# Interface mutations in a minibinder against a Pseudonocardiaceae effector-binding domain

The starting design was a helical minibinder of 91 residues, set against an effector-binding domain-containing protein from Pseudonocardiaceae. The target sequence may represent a single domain of that protein.

Target sequence: MADVRLREIPELLVLTEQRTIAAPDIKPWLMDAMGRLHKTTEEVGGRADHWFVVYHGQFTEDTPEIPVEVCAPIGRDKEGAADVPMRVEPAHQEAYVRLRKSEFVDPAQVAKAFGTVAEWVARNGYAIADAPREVYFTDFTEAADSDEVCDIAFPIK

Starting design: FSLEREDLFPFGRDFIWFMVYIMIEHYRKSEDPEVREAANEAARIRRRAMREGYTDEDRRELDRLIEKYPKAKLMLEVAREIMHGVYARPR

Structure prediction before any mutation:
Amino acid sequence: MADVRLREIPELLVLTEQRTIAAPDIKPWLMDAMGRLHKTTEEVGGRADHWFVVYHGQFTEDTPEIPVEVCAPIGRDKEGAADVPMRVEPAHQEAYVRLRKSEFVDPAQVAKAFGTVAEWVARNGYAIADAPREVYFTDFTEAADSDEVCDIAFPIK
Amino acid sequence: FSLEREDLFPFGRDFIWFMVYIMIEHYRKSEDPEVREAANEAARIRRRAMREGYTDEDRRELDRLIEKYPKAKLMLEVAREIMHGVYARPR
């Protein structure tokens, strides 16, 4: 697992799909949602930045469901250009760790990564400012096990 | 105590509990019966701790489970570290 790093994220216009969903259904739904949003991005000039998935809100104790939002950044001049929900992701600073495919496919290592970032944020005098996200900067399906595939991130302030 | 305020941490804490849930539920479906048993025990501890609080007895029980279930060691160690970290705050 790589060390925790900081970065600045510019304001982004995103196409989005969101669904409140139980854990076992998250991965199949993400794949389907990304497929649908990818087609829409092609209609508006292509994706402008990396995919990210935001895990919003709170969950119940007994059968946890969580709002999951898939975000596809598009060109800022494309507001209103498609019949799909759009929103502005505010500019922010975030703390993150970068995972290899072999790490990302292991739920224990993903859980450890989120915990590592959250603990680092608290220990270094920051506060978590918004919902955590996974940032996808490669084609996961074509990546080798040793390839870096995803950033595990928390917005901070 | 601005860094100790619970309202500045709700995104992190709730999501971390959810990540422990996702991890445990994945392993409750393992083909290895030792891993399934360990995950069932971890699920019980998580459910109680989330409702009533994480205690020293929970920590000791997780330590015993780690010894009892070597094939589930990583999952159990991650659960222990995360549950402890949620309740232990740096100053």

The binder's first helix supplied most of the interface. Its Phe15, Ile16 and Met19 gathered around target Phe114, while its Met23, His26 and Tyr27 met the target segment from Asp106 to Ala108. The second helix reached target Glu61, and the fourth lay against target Ala108, Ala111 and Lys112.

All structures were modeled, and every judgment of binding is a prediction from the computed interface, not a measurement. Each step mutated the best design so far, termed the baseline, and was compared with it.

## 1. L3F and F9W

Both mutations fell in the binder's N-terminal loop, where Leu3 had no consistent partner and Phe9 rested on target Ile128. The pair was predicted to be tolerated, and the baseline was kept. Phe3 reached target Ala118, whereas Trp9 held no stable contact. A gain at one position may have offset a loss at the other.

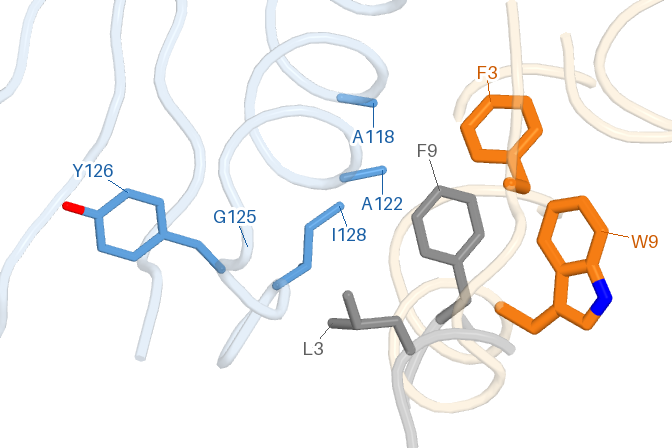
L3F and F9W near target Ala118, Ala122 and Ile128, with old side chains in gray, new ones in orange and target residues in blue. Each close-up shows one of several predicted models, with close polar atoms joined by dashes; a bond that most other predictions lack is treated as absent in the text.

## 2. D14Y and F15M

In the first helix, binder Asp14 had touched target Phe59, and binder Phe15 had nestled among target Tyr55, Ile66, Phe114 and Pro132. The double mutant was a poorer predicted binder and was set aside.

Tyr14 met target Gly57 and Phe59. Met15 kept the old partners except Ile66, and binder Ile16 lost touch with target Phe114. A flexible methionine may fill this partly aromatic pocket less well than a ring, although the loss could also have come from D14Y.

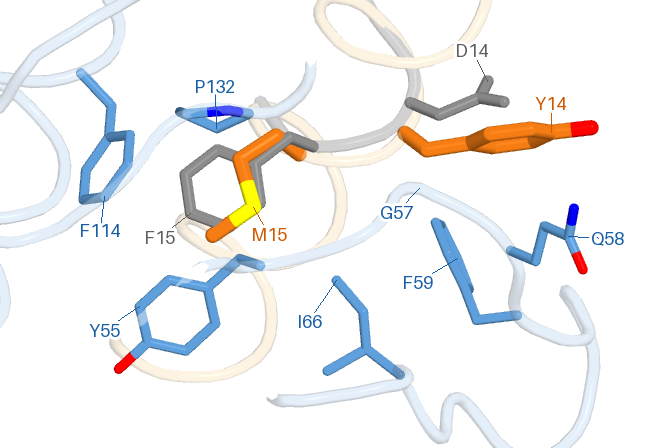
D14Y and F15M beside target Tyr55, Gly57, Phe59, Ile66, Phe114 and Pro132.

## 3. I16F

This step replaced binder Ile16, a first-helix residue lying against target Phe114 and Gly115, with phenylalanine. The variant outperformed the baseline in silico by a wide margin and took its place.

Phe16 retained both partners and extended to target Ala118 and Phe154. Glycine and alanine leave room on a helix surface, and the ring probably filled that space while reaching the neighboring aromatic residues. The pose also shifted, bringing binder Phe1 onto target Lys112, Thr116 and Glu119, while binder Phe9, Phe18 and Ile82 parted from target Ile128, Phe59 and Ala111, respectively. Some of the benefit may therefore have come from repositioning.

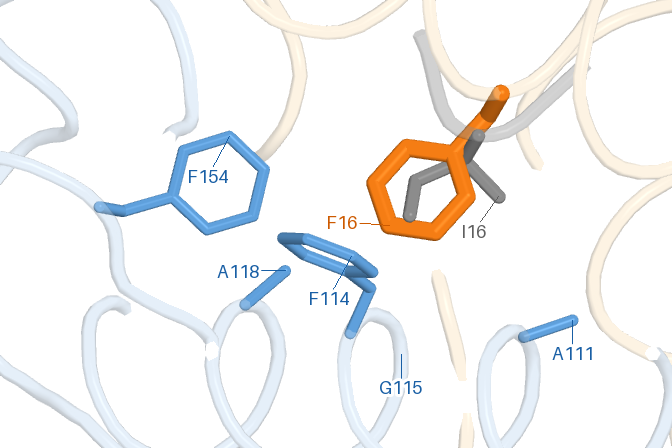
I16F with target Ala111, Phe114, Gly115, Ala118 and Phe154.

## 4. F15M and H26F

Binder Phe15 now contacted target Tyr55, Phe114 and Pro132, and binder His26, farther along the same helix, leaned on target Pro107. Mutating them together was computed to be strongly unfavorable, and neither change was retained.

Met15 and Phe26 had the same partners as their predecessors, so the contacts did not explain the decline. F15M was shared with step 2, which suggested that the pocket preferred a rigid aromatic side chain, but neither step isolated that mutation.

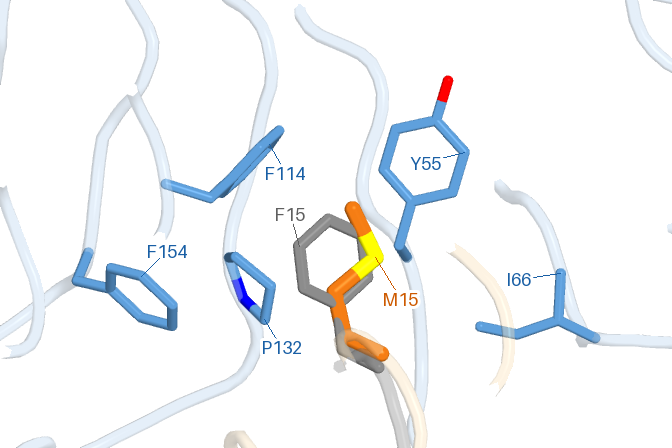
F15M among target Tyr55, Ile66, Phe114, Pro132 and Phe154.

## 5. F16S

Serine was substituted for binder Phe16, whose ring had spanned target Phe114, Gly115, Ala118 and Phe154. The result was a far poorer predicted binder, and Phe16 stayed. The variant could not be placed reliably on the target, leaving its contacts unknown. A small polar side chain presumably left this hydrophobic patch unfilled, consistent with the predicted preference for phenylalanine over isoleucine.

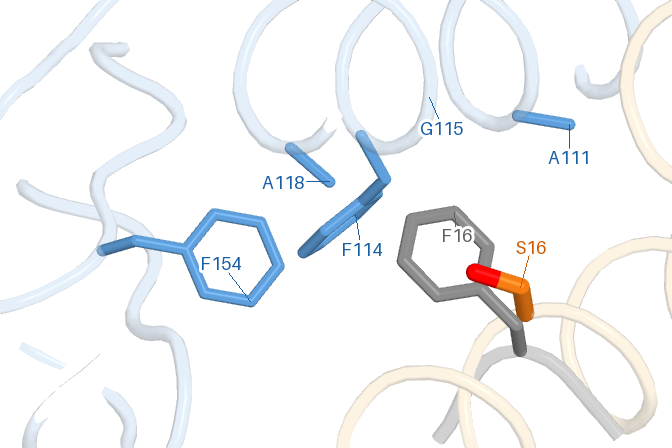
F16S shown with target Phe114, Gly115, Ala118 and Phe154.

## 6. W17K and I22R

Two hydrophobic residues of the binder's first helix became basic: Trp17, which had covered target Phe59 and Pro64, and Ile22, which had touched target Ala23. This combination was predicted to be advantageous, and both mutations joined I16F in the baseline.

Lys17 remained against target Phe59, and Arg22 against target Ala23. Elsewhere, binder Ser2 gained a hydrogen bond to target Glu119, binder Phe15 reached target Phe154, and binder Phe18 exchanged target Pro64 and Glu65 for Phe59. Positive charge might suit the acidic target loop around Glu61, but neither new residue formed a salt bridge. Better seating of other side chains was another possible cause, and neither mutation could be credited alone.

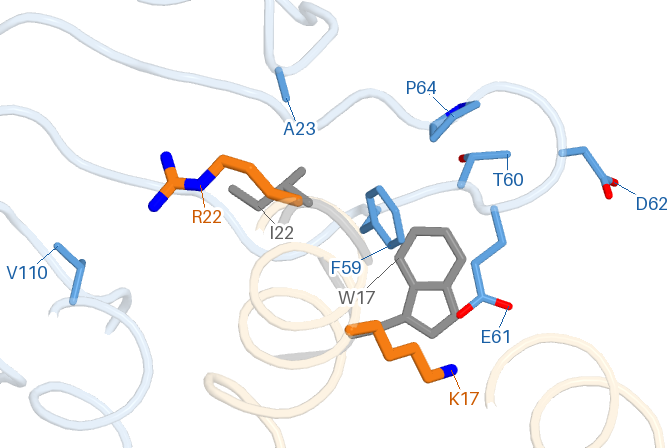
W17K and I22R near target Ala23, Phe59, Glu61, Asp62 and Pro64.

## 7. S2R and F11S

Binder Ser2, in the N-terminal loop, had hydrogen-bonded to target Glu119 through both backbone and side chain. Binder Phe11, early in the first helix, had lain along target Ile128, Ala129 and Asp130. In silico, the double mutant performed about as well as the baseline, which remained in place.

Arg2 preserved only the backbone bond, and Ser11 merely grazed target Gly57. Binder Phe9 moved onto target Ile128 and Asp130, perhaps compensating for the missing ring.

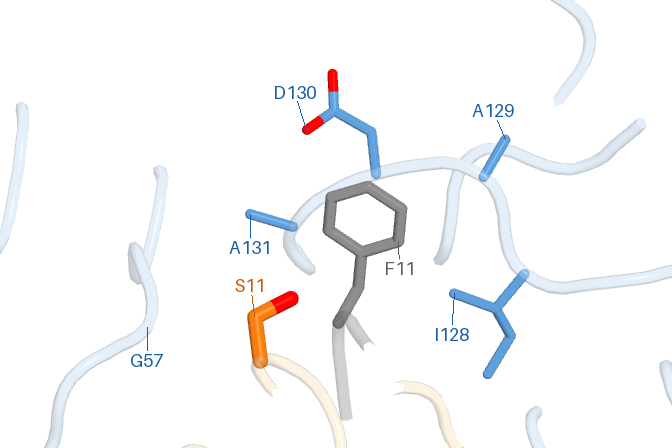
F11S with target Gly57 and the loop from Ile128 to Ala131.

## 8. S2R and M19L

The same mutation of binder Ser2, the partner of target Glu119, was combined with leucine in place of binder Met19, which had contacted target Val110, Ala111 and Phe114. Predicted binding was essentially unchanged, and the pair was not adopted.

Arg2 again kept the backbone bond. Leu19 touched target Ala111 and Phe114 but not Val110, suggesting that a shorter hydrophobic side chain covered enough of this surface.

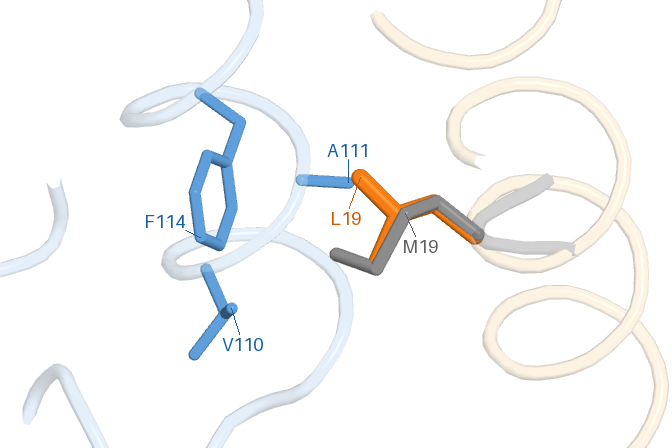
M19L beside target Val110, Ala111 and Phe114.

## 9. H26Y

Binder His26, which had rested against target Pro107, was changed to tyrosine. The mutation was computed to be neutral, so histidine remained. Tyr26 met the same proline, and either flat ring could plausibly cover it. This tolerance pointed toward F15M as the main liability in step 4, though tyrosine is an imperfect stand-in for the phenylalanine used there.

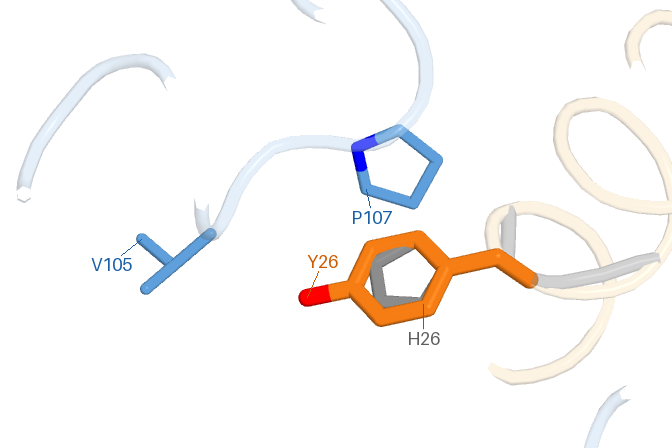
H26Y next to target Val105 and Pro107.

## 10. S2R

Here arginine alone replaced binder Ser2, with its backbone and side-chain hydrogen bonds to target Glu119. The variant was a comparable predicted binder and did not displace the baseline. Only the backbone bond persisted, implying that the serine hydroxyl added little, as is common for exposed hydrogen bonds that compete with water.

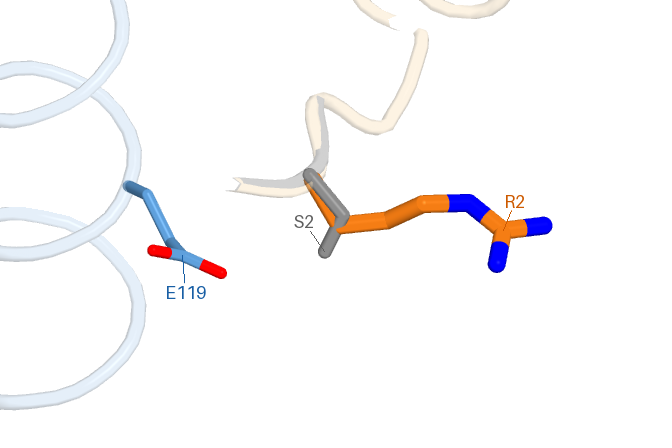
S2R and target Glu119.

## 11. M19L

Binder Met19, lying against target Val110, Ala111 and Phe114, was next mutated to leucine on its own. The substitution was predicted to be tolerated but was not carried forward. Leu19 again gave up target Val110, and the salt bridge between binder Arg46 and target Glu61 disappeared. Neither interaction seemed essential while target Ala111 and Phe114 stayed covered.

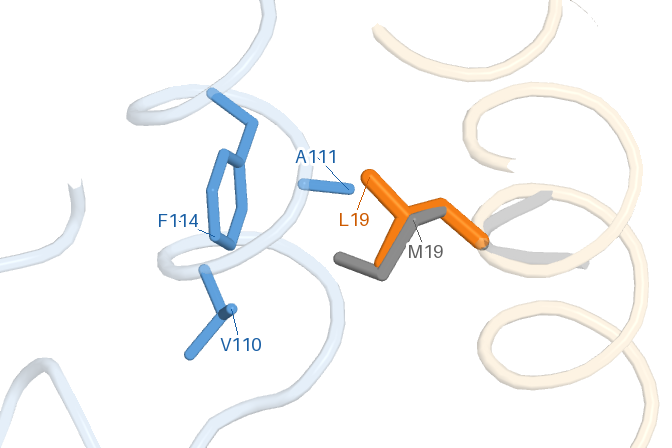
The single mutation M19L with target Val110, Ala111 and Phe114.

## 12. G12V

Valine was introduced at binder Gly12, a first-helix position without a persistent target contact. Computed binding stayed about level, and the baseline stood.

Val12 reached target Ile128 and Phe154. However, binder Phe11 lost target Ala129, and binder Asp14 lost target Gly57 and Gln58. The added hydrophobic contact may have been canceled by these losses or by valine's modest helix propensity.

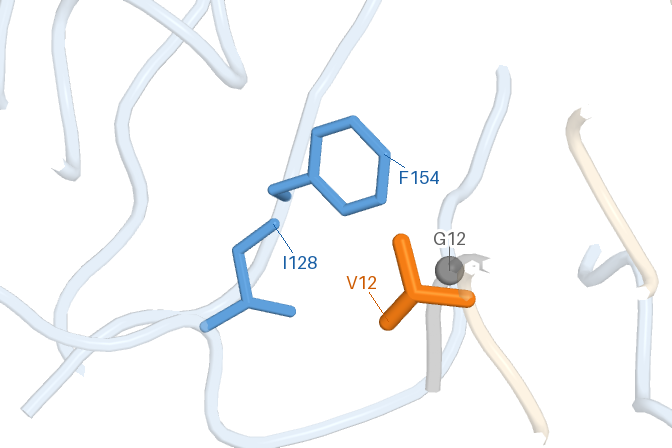
G12V near target Ile128 and Phe154.

## 13. F11K and Y87N

Binder Phe11 had lined the target loop from Ile128 to Asp130, while Tyr87, in the binder's fourth helix, had touched and hydrogen-bonded to target Glu61. With both replaced, the design underperformed in silico and was dropped.

Neither Lys11 nor Asn87 engaged the target consistently. Binder Phe1 and Asp7 also separated from target Thr116 and Ala122, respectively, and binder Ser2 lost a hydrogen bond to target Glu119. Since removing Phe11 had been tolerated in step 7, the cost may have arisen from losing Tyr87, from lysine specifically, or from loosening both sites together.

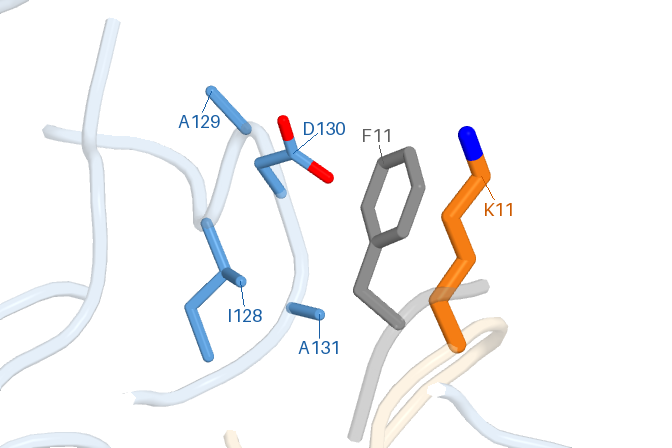
F11K alongside target Ile128, Ala129, Asp130 and Ala131.

## 14. F15W

Tryptophan replaced binder Phe15 in the pocket formed by target Tyr55, Phe114, Pro132 and Phe154. The variant roughly matched the baseline in silico, and phenylalanine was kept.

Trp15 traded target Phe154 for Ile66 while holding its other partners. Binder Phe1 lost target Thr116, binder Met19 lost target Val110, and binder Arg46 lost its salt bridge. The pocket apparently accepted a larger ring without benefiting from it, in keeping with an aromatic preference.

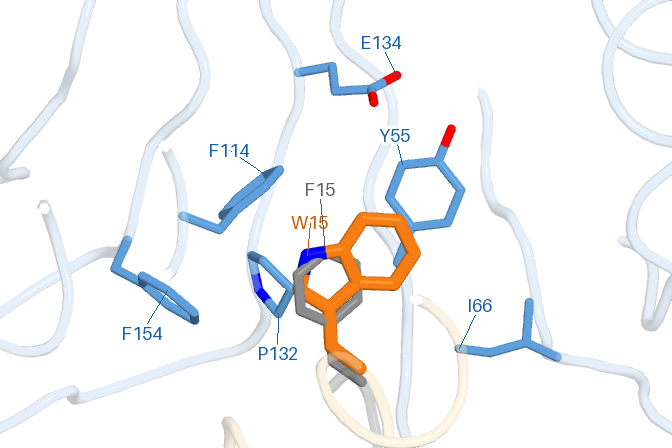
F15W among target Tyr55, Ile66, Phe114, Pro132 and Phe154.

## 15. Y27F

This mutation removed the hydroxyl of binder Tyr27, a first-helix residue that had hydrogen-bonded to target Asp106 and touched target Ala108. It was computed to make little difference, leaving the baseline intact. Phe27 lay against target Pro107 and Ala108, while the hydrogen bond and the salt bridge from binder Arg46 were absent. Ring contact probably sufficed here.

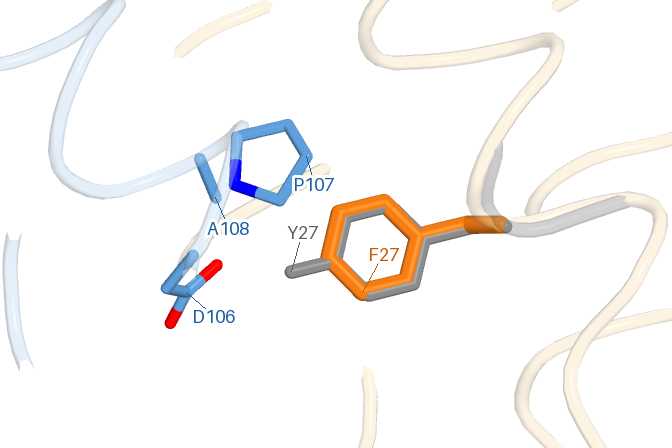
Y27F beside target Asp106, Pro107 and Ala108.

## The resulting design and the target's preferences

The best design overall came from step 6. It carried I16F, W17K and I22R and was a far better predicted binder than the start, with a confidently modeled interface.

Final design: FSLEREDLFPFGRDFFKFMVYRMIEHYRKSEDPEVREAANEAARIRRRAMREGYTDEDRRELDRLIEKYPKAKLMLEVAREIMHGVYARPR

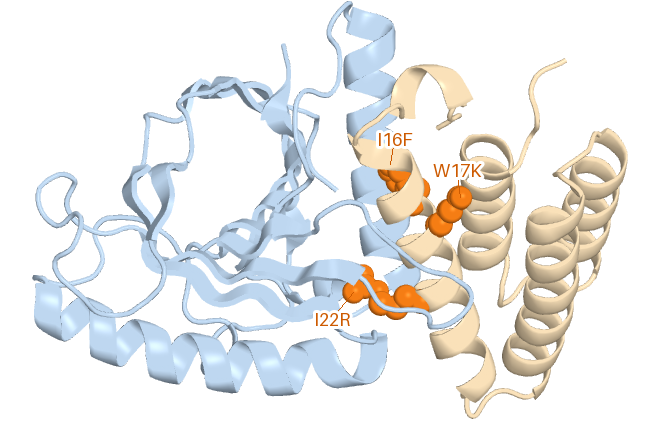
The whole final complex, with the target in pale blue, the binder in pale orange and the side chains changed by I16F, W17K and I22R as orange spheres.

The predictions favored a first helix presenting a hydrophobic cluster to target Phe114 and its neighbors. The clearest preference was for phenylalanine at binder position 16, reaching across target Gly115 and Ala118 to Phe154. Position 15 accepted phenylalanine or tryptophan, and position 19 methionine or leucine. Binder Phe18, never mutated, extended the cluster toward target Tyr55, Phe59 and Ile66. Beside this core, binder Lys17 and Arg22 were favored as a pair.

The periphery was more permissive in the models. Binder position 26 accepted histidine or tyrosine, position 27 tyrosine or phenylalanine, and position 2 serine or arginine, while added bulk at positions 3, 9 and 12 brought no net gain as tested. The predictions argued most directly against a small polar residue at position 16. Less certainly, because the evidence came from paired mutations, they disfavored methionine at position 15 and giving up the contacts of binder Phe11 and Tyr87 together.